Biochemist: The target is a GGDEF domain-containing protein from Klebsiella.

Target sequence: MENFEQKMESAFRATRKKRIHSYLMLIDVDNFKKINDTYGHEVGDAVLSRISTILRECAGEKDVPARFGGDELAIIVNNSNSKLVIAMVDIIQEKIKDLSLPSHKDMYCTVSIGISCAENKESIIEWIKEADQMLYEVKRNGKNGYCMPNN

Starting binder sequence: DDSELFEKALEYLKKLFKQLVKEGDKVTEKELKILLKFGEIVLEIAEENDIDEDQREELVNTFKQVLKLLRQQGFDDSEAFEEMEEYVEKFD

Here is the predicted structure of the unmutated complex.
């Protein structure tokens, strides 16, 4: 079974050969510590699980959603372009804003998303670093949004 | 290749449409605007690339369903809606 890292390597190699590209989205739940402090860690885990489900629901057949590091969420979007990636981000964010837990219907959460295209990267490490830098920029500029280089 | 991009975009449009139909009365204005956006993107890709007759038929059928939902929800006065409508009329 391929793990996320192996699928990332495959996506990176494919992008170097084509006009259509693979994108990495790194996704952080905004104010996740506050959610845990307010509602408890079980609710925090439920939030991460529901966001993971939303990512899988939005993902196409060849996309690779993942949850790793306990609280880190990601998706590789294959065979795409910038316009299509942004449209996908828009629906992901809309569904997360509408996220509701049965026992905590008044809970509100948003996400910050950093996006990087594999094109013109020297390595997978550079690809990840750019996505992480974009995520940092969203958080610096008020959270609840996304950032992608170029345009 | 460009055929893969078309199939990807159409896949997303169809998935979103099916989800919105399933949601029924809970569909938000923003979700409908995003549906319009996906429709516009798929149309752009179809016009810029050589799609085959089977792909065109699938697109026309998908657009018919999408346009019906958008019209029912009062989202039938945008440029994107009109462009999709013209495409269907041209190739149906």
């Amino acid at each position: 079974m391929e793990n996320f890292e192996q699928k990332m390597e495959s996506a990176f190699r494919a992008t170097r050969k084509k006009r259509i590209h693979s994108y990495l989205m790194l996704i952080d739940v905004d104010n996740f510590k506050k959610i845990n402090d307010t509602y408890g860690h079980e609710v925090g885990d439920a939030v991460l699980s529901r966001i993971s489900t939303i990512l899988r629901e939005c993902a196409g057949e060849k996309d690779v959603p993942a949850r790793f590091g306990g609280d880190e969420l990601a998706i590789i979007v294959n065979n795409s372009n910038s316009k299509l990636v942004i449209a996908m981000v828009d629906i992901i964010q809309e569904k997360i804003k509408d996220l509701s837990l049965p026992s905590h219907k008044d809970m509100y959460c948003t996400v910050s998303i950093g996006i990087s295209c594999a094109e013109n990267k020297e390595s997978i490490i550079e690809w990840i670093k750019e996505a992480d830098q974009m995520l940092y920029e969203v958080k610096r500029n008020g959270k609840n949004g996304y950032c992608m280089p170029n345009n | 290749d460009d055929s893969e991009l078309f199939e990807k975009a159409l896949e997303y449009l169809k998935k979103l449409f099916k989800q919105l139909v399933k949601e029924g009365d809970k569909v938000t204005e923003k979700e409908l605007k995003i549906l319009l956006k996906f429709g516009e993107i798929v149309l752009e890709i179809a016009e810029e690339n050589d799609i085959d007759e089977d792909q065109r038929e699938e697109l026309v059928n998908t657009f018919k369903q999408v346009l019906k939902l958008l019209r029912q929800q009062g989202f039938d006065d945008s440029e994107a809606f009109e462009e999709m409508e013209e495409y269907v009329e041209k190739f149906d």

Structural biologist: All structures and binding effects here are computed predictions, not measurements.

Biochemist: What does Ala9→Val/Leu16→Val do? Both sit in the binder's first helix, against target Leu84 and Ile91 respectively.

Structural biologist: The modelled interface deteriorates sharply, and no reliable binding arrangement emerges. Valine may crowd position 9 or fall short at 16, and it suits helices poorly.

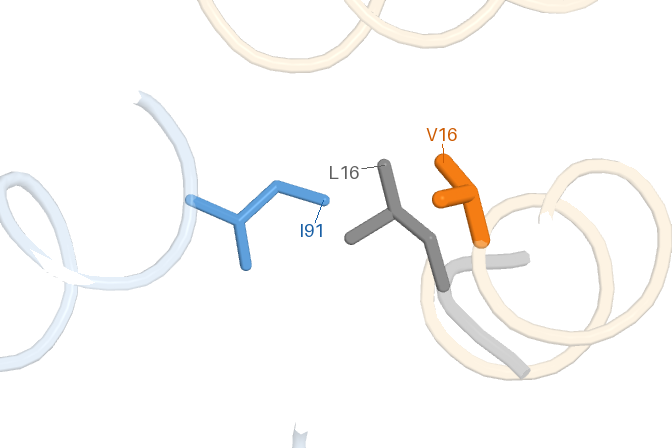
Leu16→Val beside target Ile91, with the old side chain gray, the new one orange and target residues blue. Throughout, dashed lines are the polar contacts of just the one model drawn; the description keeps to bonds found in a majority of the models.

Biochemist: And Lys15→Asp/Lys37→Glu? Lys15 hydrogen-bonds to the target backbone at Glu57 and Ala59; Lys37, in the second helix, touches target Ala87 and salt-bridges to Asp90.

Structural biologist: Again the modelled interface deteriorates severely, leaving no dependable pose. Acids probably clash electrostatically with backbone oxygens and an aspartate that welcome lysine.

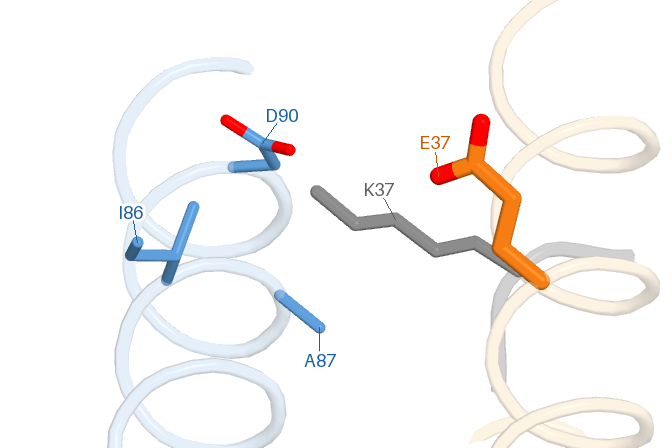
Lys37→Glu near target Ile86, Ala87 and Asp90.

Biochemist: Next is Ala9→Gly/Thr28→Ser. Ala9 meets target Leu84, and the loop residue Thr28 hydrogen-bonds to target Glu94.

Structural biologist: The modelled interface improves, and both substitutions carry forward. Serine keeps the hydrogen bond, while glycine only grazes Leu84. Less bulk may let the helix settle, but neither substitution can be credited alone.

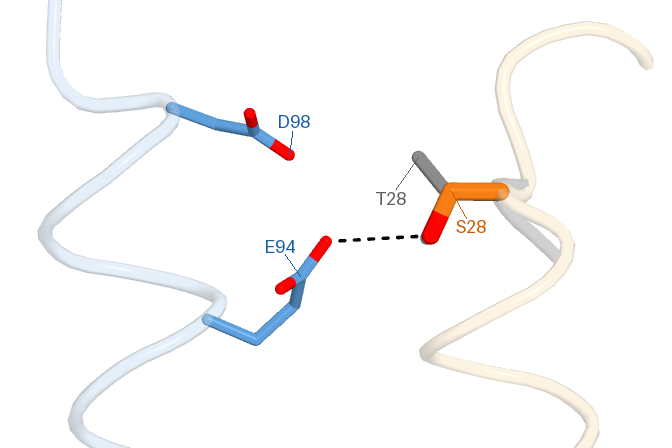
Thr28→Ser near target Glu94 and Asp98.

Biochemist: What about Leu5→Phe/Glu44→Asp? Leu5 rests on target loop residues Ser80 and Asn81; Glu44, in the second helix, salt-bridges to target Lys83.

Structural biologist: Against the best design so far, the modelled interface deteriorates greatly. Phenylalanine adds contacts with target His21 and Asn79, but aspartate has no stable partner, perhaps being too short to reach Lys83.

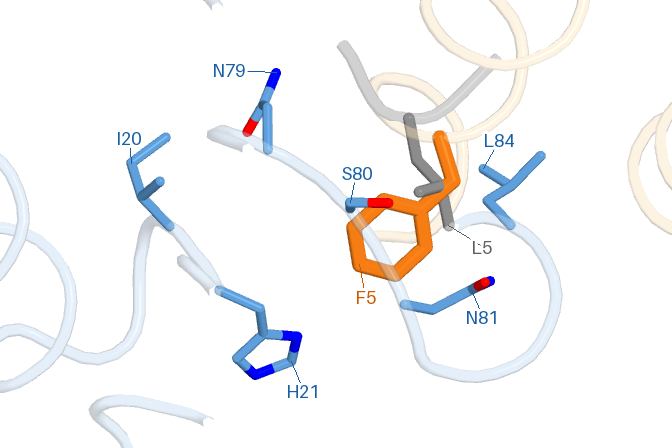
Leu5→Phe among target Ile20, His21, Asn79, Ser80, Asn81 and Leu84.

Biochemist: Then Gln19→Trp/Ile41→Thr? Gln19 hydrogen-bonds to target Lys95, and Ile41 lies against target Lys83 and Leu84.

Structural biologist: A large deterioration of the modelled interface follows. Tryptophan covers target Cys58, Ile91 and Lys95 without the hydrogen bond, and threonine retains only Leu84. The extra bulk apparently cannot offset lost polar and hydrophobic fit.

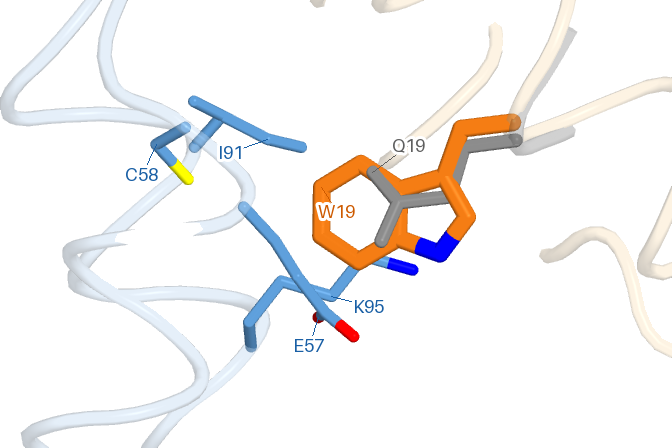
Gln19→Trp near target Glu57, Cys58, Ile91 and Lys95.

Biochemist: How does Asp1→Asn/Glu44→Ser fare? Terminal Asp1 brushes target Lys18 and Ile20, while Glu44 holds target Lys83.

Structural biologist: The modelled interface deteriorates. Asparagine skims target Arg19, and serine finds no lasting contact. The missing salt bridge is the likelier cause.

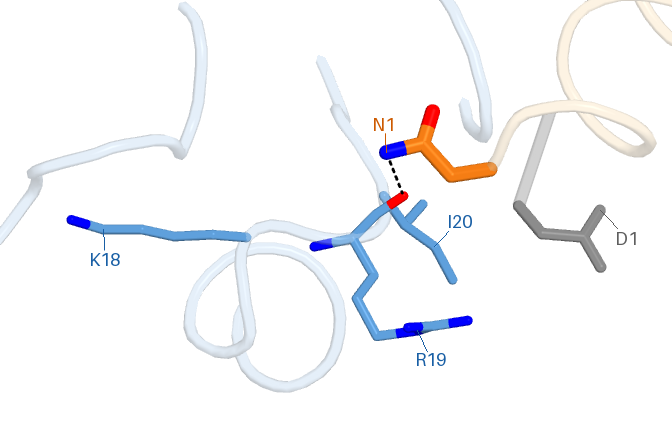
Asp1→Asn near target Lys18, Arg19 and Ile20.

Biochemist: And Glu4→Leu/Glu31→Val? Glu4 grazes target Lys18 and Asn79. Glu31, in the second helix, touches target Glu94 and salt-bridges to Lys95.

Structural biologist: Here the modelled interface deteriorates too. Leucine settles on target Asn79 and valine on Ile91, but Lys95 loses its bridges to binder positions 31 and 23, and binder Ser28 releases Glu94. This polar patch seems to need its charged partners.

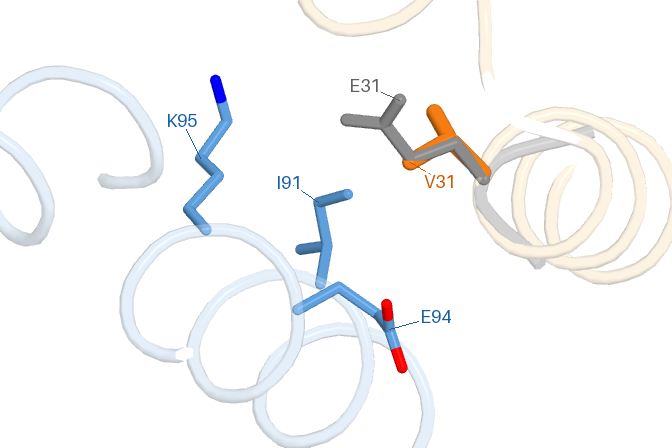
Glu31→Val near target Ile91, Glu94 and Lys95.

Biochemist: What of Lys33→Glu/Phe63→Tyr, in the binder's second and third helices? Neither residue consistently touches the target.

Structural biologist: The modelled interface improves, making this the best design so far. The new residues also stay clear of the target, so contacts don't explain the gain.

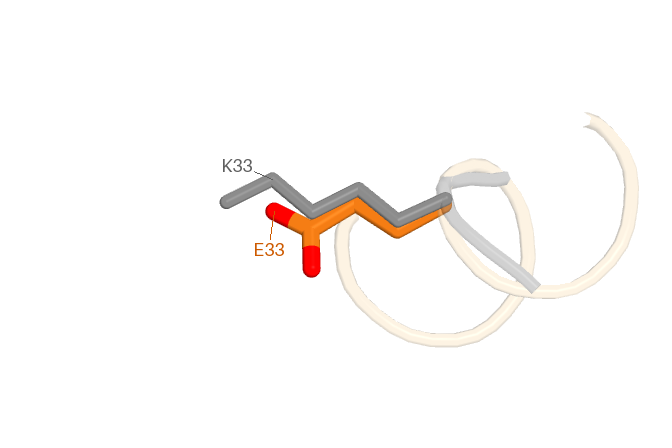
Lys33→Glu, with no target residue close enough to draw.

Biochemist: The next step is Lys37→Met/Glu44→Asp, at residues that salt-bridge to target Asp90 and Lys83 respectively.

Structural biologist: That makes the modelled interface deteriorate markedly. Methionine still touches target Ala87 but cannot pair with Asp90, and aspartate scarcely reaches Lys83. Both charge and reach probably matter along this helix.

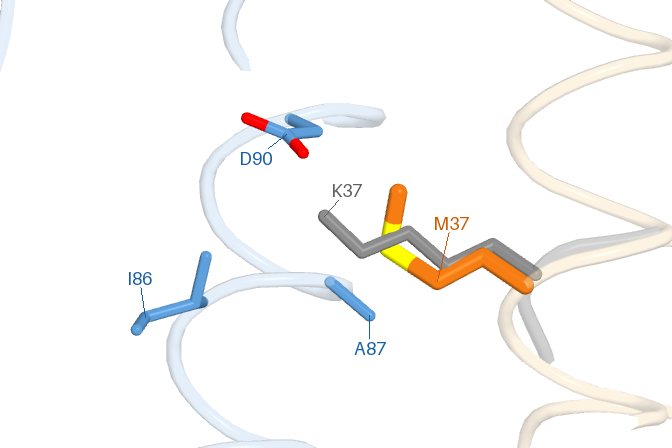
Lys37→Met near target Ile86, Ala87 and Asp90.

Biochemist: And Gly9→Ala/Leu16→Ala? Gly9 hardly meets target Leu84, while Leu16 leans on target Ile91.

Structural biologist: The modelled interface deteriorates substantially. Ala9 regains Leu84, but Ala16 loses Ile91, and binder Glu31 lets go of target Lys95. Since the starting design accommodates Ala9, I suspect mainly the lost leucine.

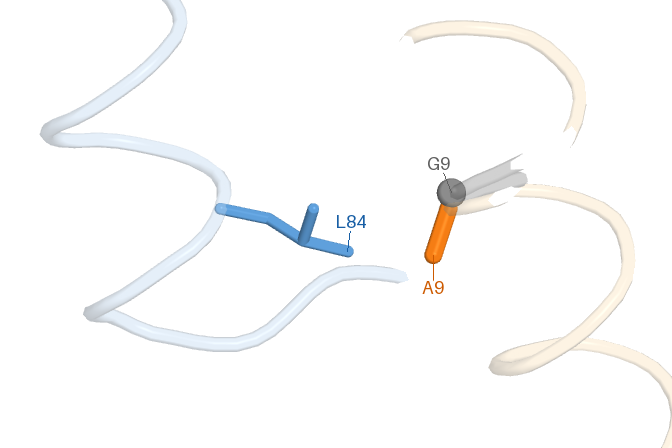
Gly9→Ala beside target Leu84.

Biochemist: How about Leu5→Val/Gly9→Phe? Leu5 contacts target Ser80 and Asn81, and Gly9 sits near target Leu84.

Structural biologist: The deterioration of the modelled interface is severe, with no trustworthy placement of the binder. As with valine earlier, position 9 may lack room, though shortening Leu5 could contribute.

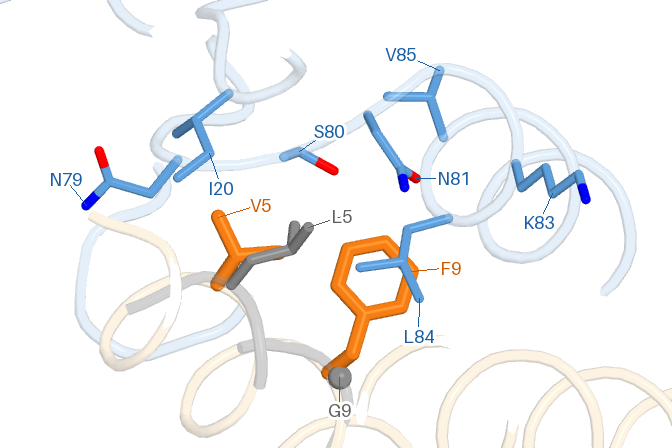
Leu5→Val/Gly9→Phe overlaid on the earlier design's pose, near target Ile20, Ser80, Asn81 and Leu84.

Biochemist: Then Leu5→Ser/Glu11→Leu? Leu5 covers that same target loop; Glu11 touches target Gly60 and hydrogen-bonds to the backbone of Glu61, despite their like charges.

Structural biologist: The modelled interface deteriorates heavily, and the pose becomes uncertain. Serine offers little packing surface and leucine's side chain cannot hydrogen-bond, so either could be responsible.

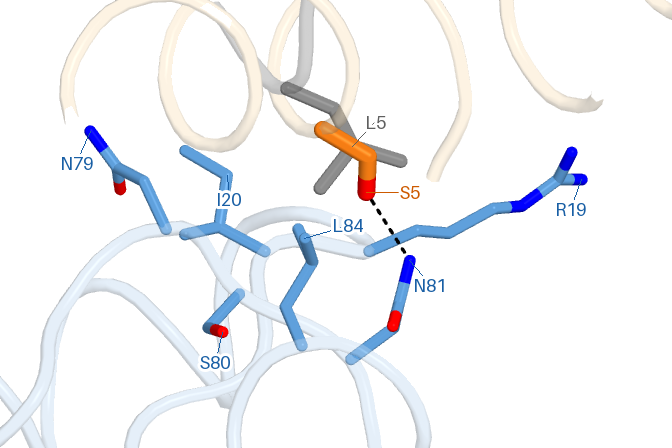
Leu5→Ser near target Arg19, Ile20, Asn79, Ser80, Asn81 and Leu84.

Biochemist: What happens with Glu23→Met/Phe38→Val? Glu23 salt-bridges to target Lys95, and Phe38 lies over target Leu84 and Ala87.

Structural biologist: The modelled interface is essentially unchanged, and the pair is not kept. Methionine only brushes Lys95 and valine Ala87. Binder Tyr12 picks up Ala87 but loses its hydrogen bond to target Asp63, and binder Glu31 loses its bridge. The contacts don't explain this tolerance.

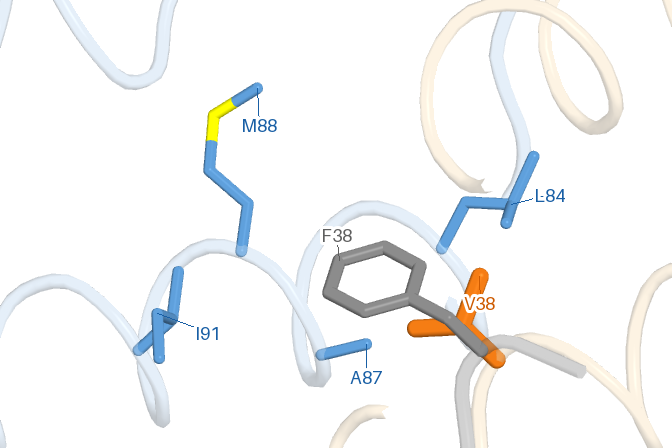
Phe38→Val near target Leu84, Ala87, Met88 and Ile91.

Biochemist: And Asp1→Ser/Tyr12→Lys? Asp1 grazes target Ile20; Tyr12, midway along the first helix, hydrogen-bonds to target Asp63.

Structural biologist: The modelled interface deteriorates drastically, with no convincing pose. Tyrosine's ring and hydroxyl probably matter much more than the loosely placed terminus.

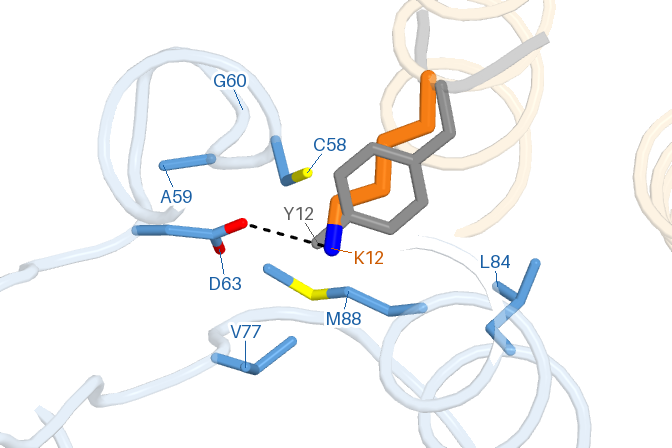
Tyr12→Lys near target Gly60, Asp63, Val77, Leu84 and Met88.

Biochemist: Next comes Lys8→Asn/Glu44→Phe. Lys8 salt-bridges to target Asp63, hydrogen-bonds to the Asn78 backbone and touches Asn79. Glu44 pairs with target Lys83.

Structural biologist: This brings a steep deterioration of the modelled interface. Asn8 bonds to the Asn79 backbone, and binder Glu4 gains a bridge to target Lys62, but phenylalanine merely skims Lys83. Either lost salt bridge might be to blame.

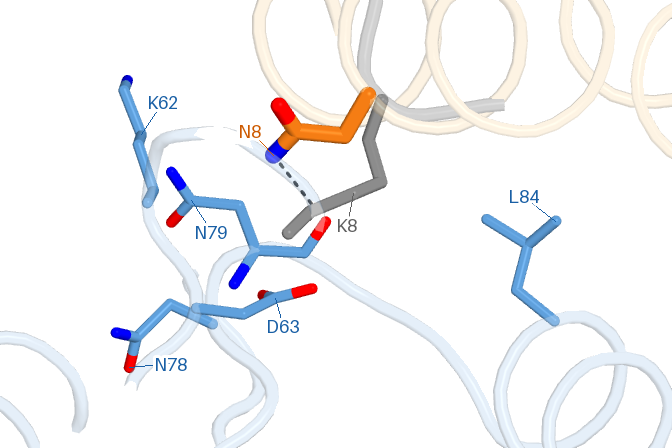
Lys8→Asn near target Lys62, Asp63, Asn78, Asn79 and Leu84.

Biochemist: What about Asp1→Ser/Lys8→Asn? Asp1 brushes target Ile20, and Lys8 links target Asp63 with the Asn78 loop.

Structural biologist: The modelled interface improves, and both substitutions join the best design so far. Ser1 remains peripheral, while Asn8 hydrogen-bonds to the backbone of target Asn78 and Asn79. Binder Glu4 bridges to target Lys62, and binder Tyr12 nestles against Asp63. A compact amide seems to suit this loop, which points to Glu44→Phe as the previous step's problem.

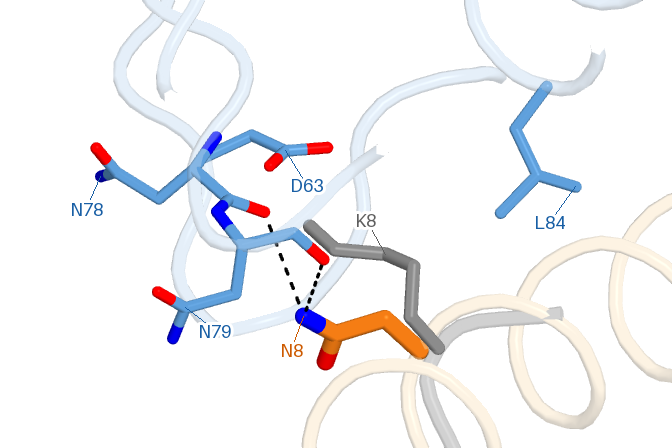
Lys8→Asn near target Asp63, Asn78, Asn79 and Leu84.

Biochemist: And Tyr12→Lys/Asp25→Lys? Tyr12 now contacts target Gly60, Asp63, Leu84 and Met88, hydrogen-bonding to Asp63. Asp25, in a binder loop, has no regular partner.

Structural biologist: The modelled interface deteriorates considerably. Lys25 stays unengaged. Lys12 keeps Gly60 and salt-bridges to Asp63 but abandons Leu84 and Met88, while binder Glu4 and Ser28 lose polar contacts. A salt bridge apparently cannot replace the ring's packing.

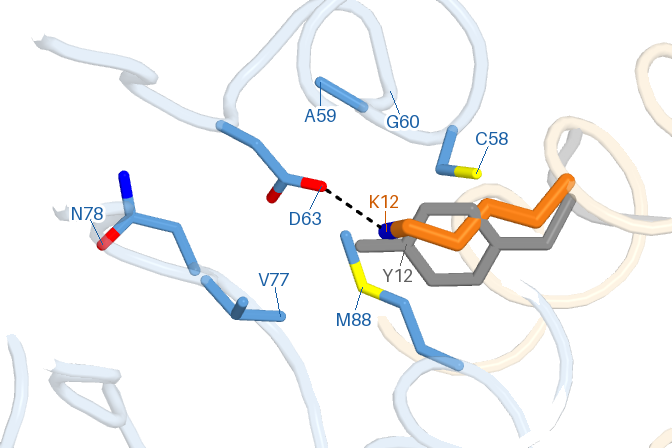
Tyr12→Lys near target Gly60, Asp63, Val77, Asn78 and Met88.

Biochemist: What does Lys15→Val/Glu44→Val give? Lys15 bonds to the target backbone at Glu57 and Ala59, and Glu44 lies along target Lys83, forming a salt bridge.

Structural biologist: The modelled interface deteriorates sharply. Val15 barely reaches Glu57, Val44 has no steady partner, and binder Tyr12 slips off target Leu84. Short, nonpolar side chains presumably cannot serve either site.

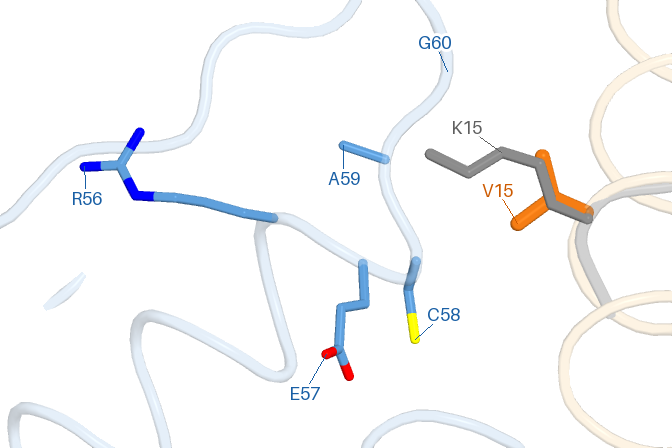
Lys15→Val near target Arg56, Glu57, Cys58, Ala59 and Gly60.

Biochemist: Which design is best overall?

Structural biologist: The one carrying Asp1→Ser/Lys8→Asn/Ala9→Gly/Thr28→Ser/Lys33→Glu/Phe63→Tyr. Its modelled interface is confidently predicted and greatly improved over the start.

Final sequence: SDSELFENGLEYLKKLFKQLVKEGDKVSEKELEILLKFGEIVLEIAEENDIDEDQREELVNTYKQVLKLLRQQGFDDSEAFEEMEEYVEKFD

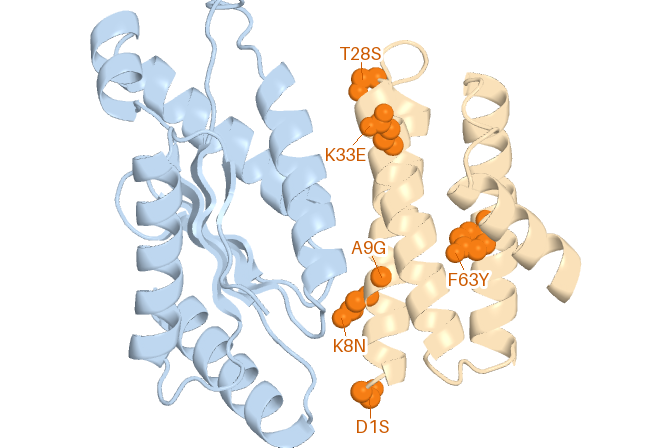
The final complex, with the target pale blue, the binder pale orange and side chains that differ from the start as orange spheres.

Biochemist: So what does this target want from a binder?

Structural biologist: The predictions favor two helices covering the target's hydrophobic Leu84, Ala87, Met88 and Ile91. On the binder, that means tyrosine at 12, which also bonds to target Asp63, leucine at 16, isoleucine at 34 and 41, and very little bulk at 9. Leu5 covers the neighboring target loop, while Phe38 seems more negotiable.

Around that core, they favor long, charged binder residues: Glu44 for target Lys83, Lys37 for Asp90, Glu31 for Lys95 and Glu4 for Lys62. Binder Asn8, Glu11, Lys15 and Gln19 supply hydrogen bonds to the target backbone, and Ser28 to Glu94.

They disfavor crowding position 9, shrinking Leu16, swapping Tyr12 for lysine, and stripping the charge from Lys15 or Lys37. Every variant replacing Glu44 fares worse, even with aspartate. Because substitutions come in pairs, these preferences remain inferences.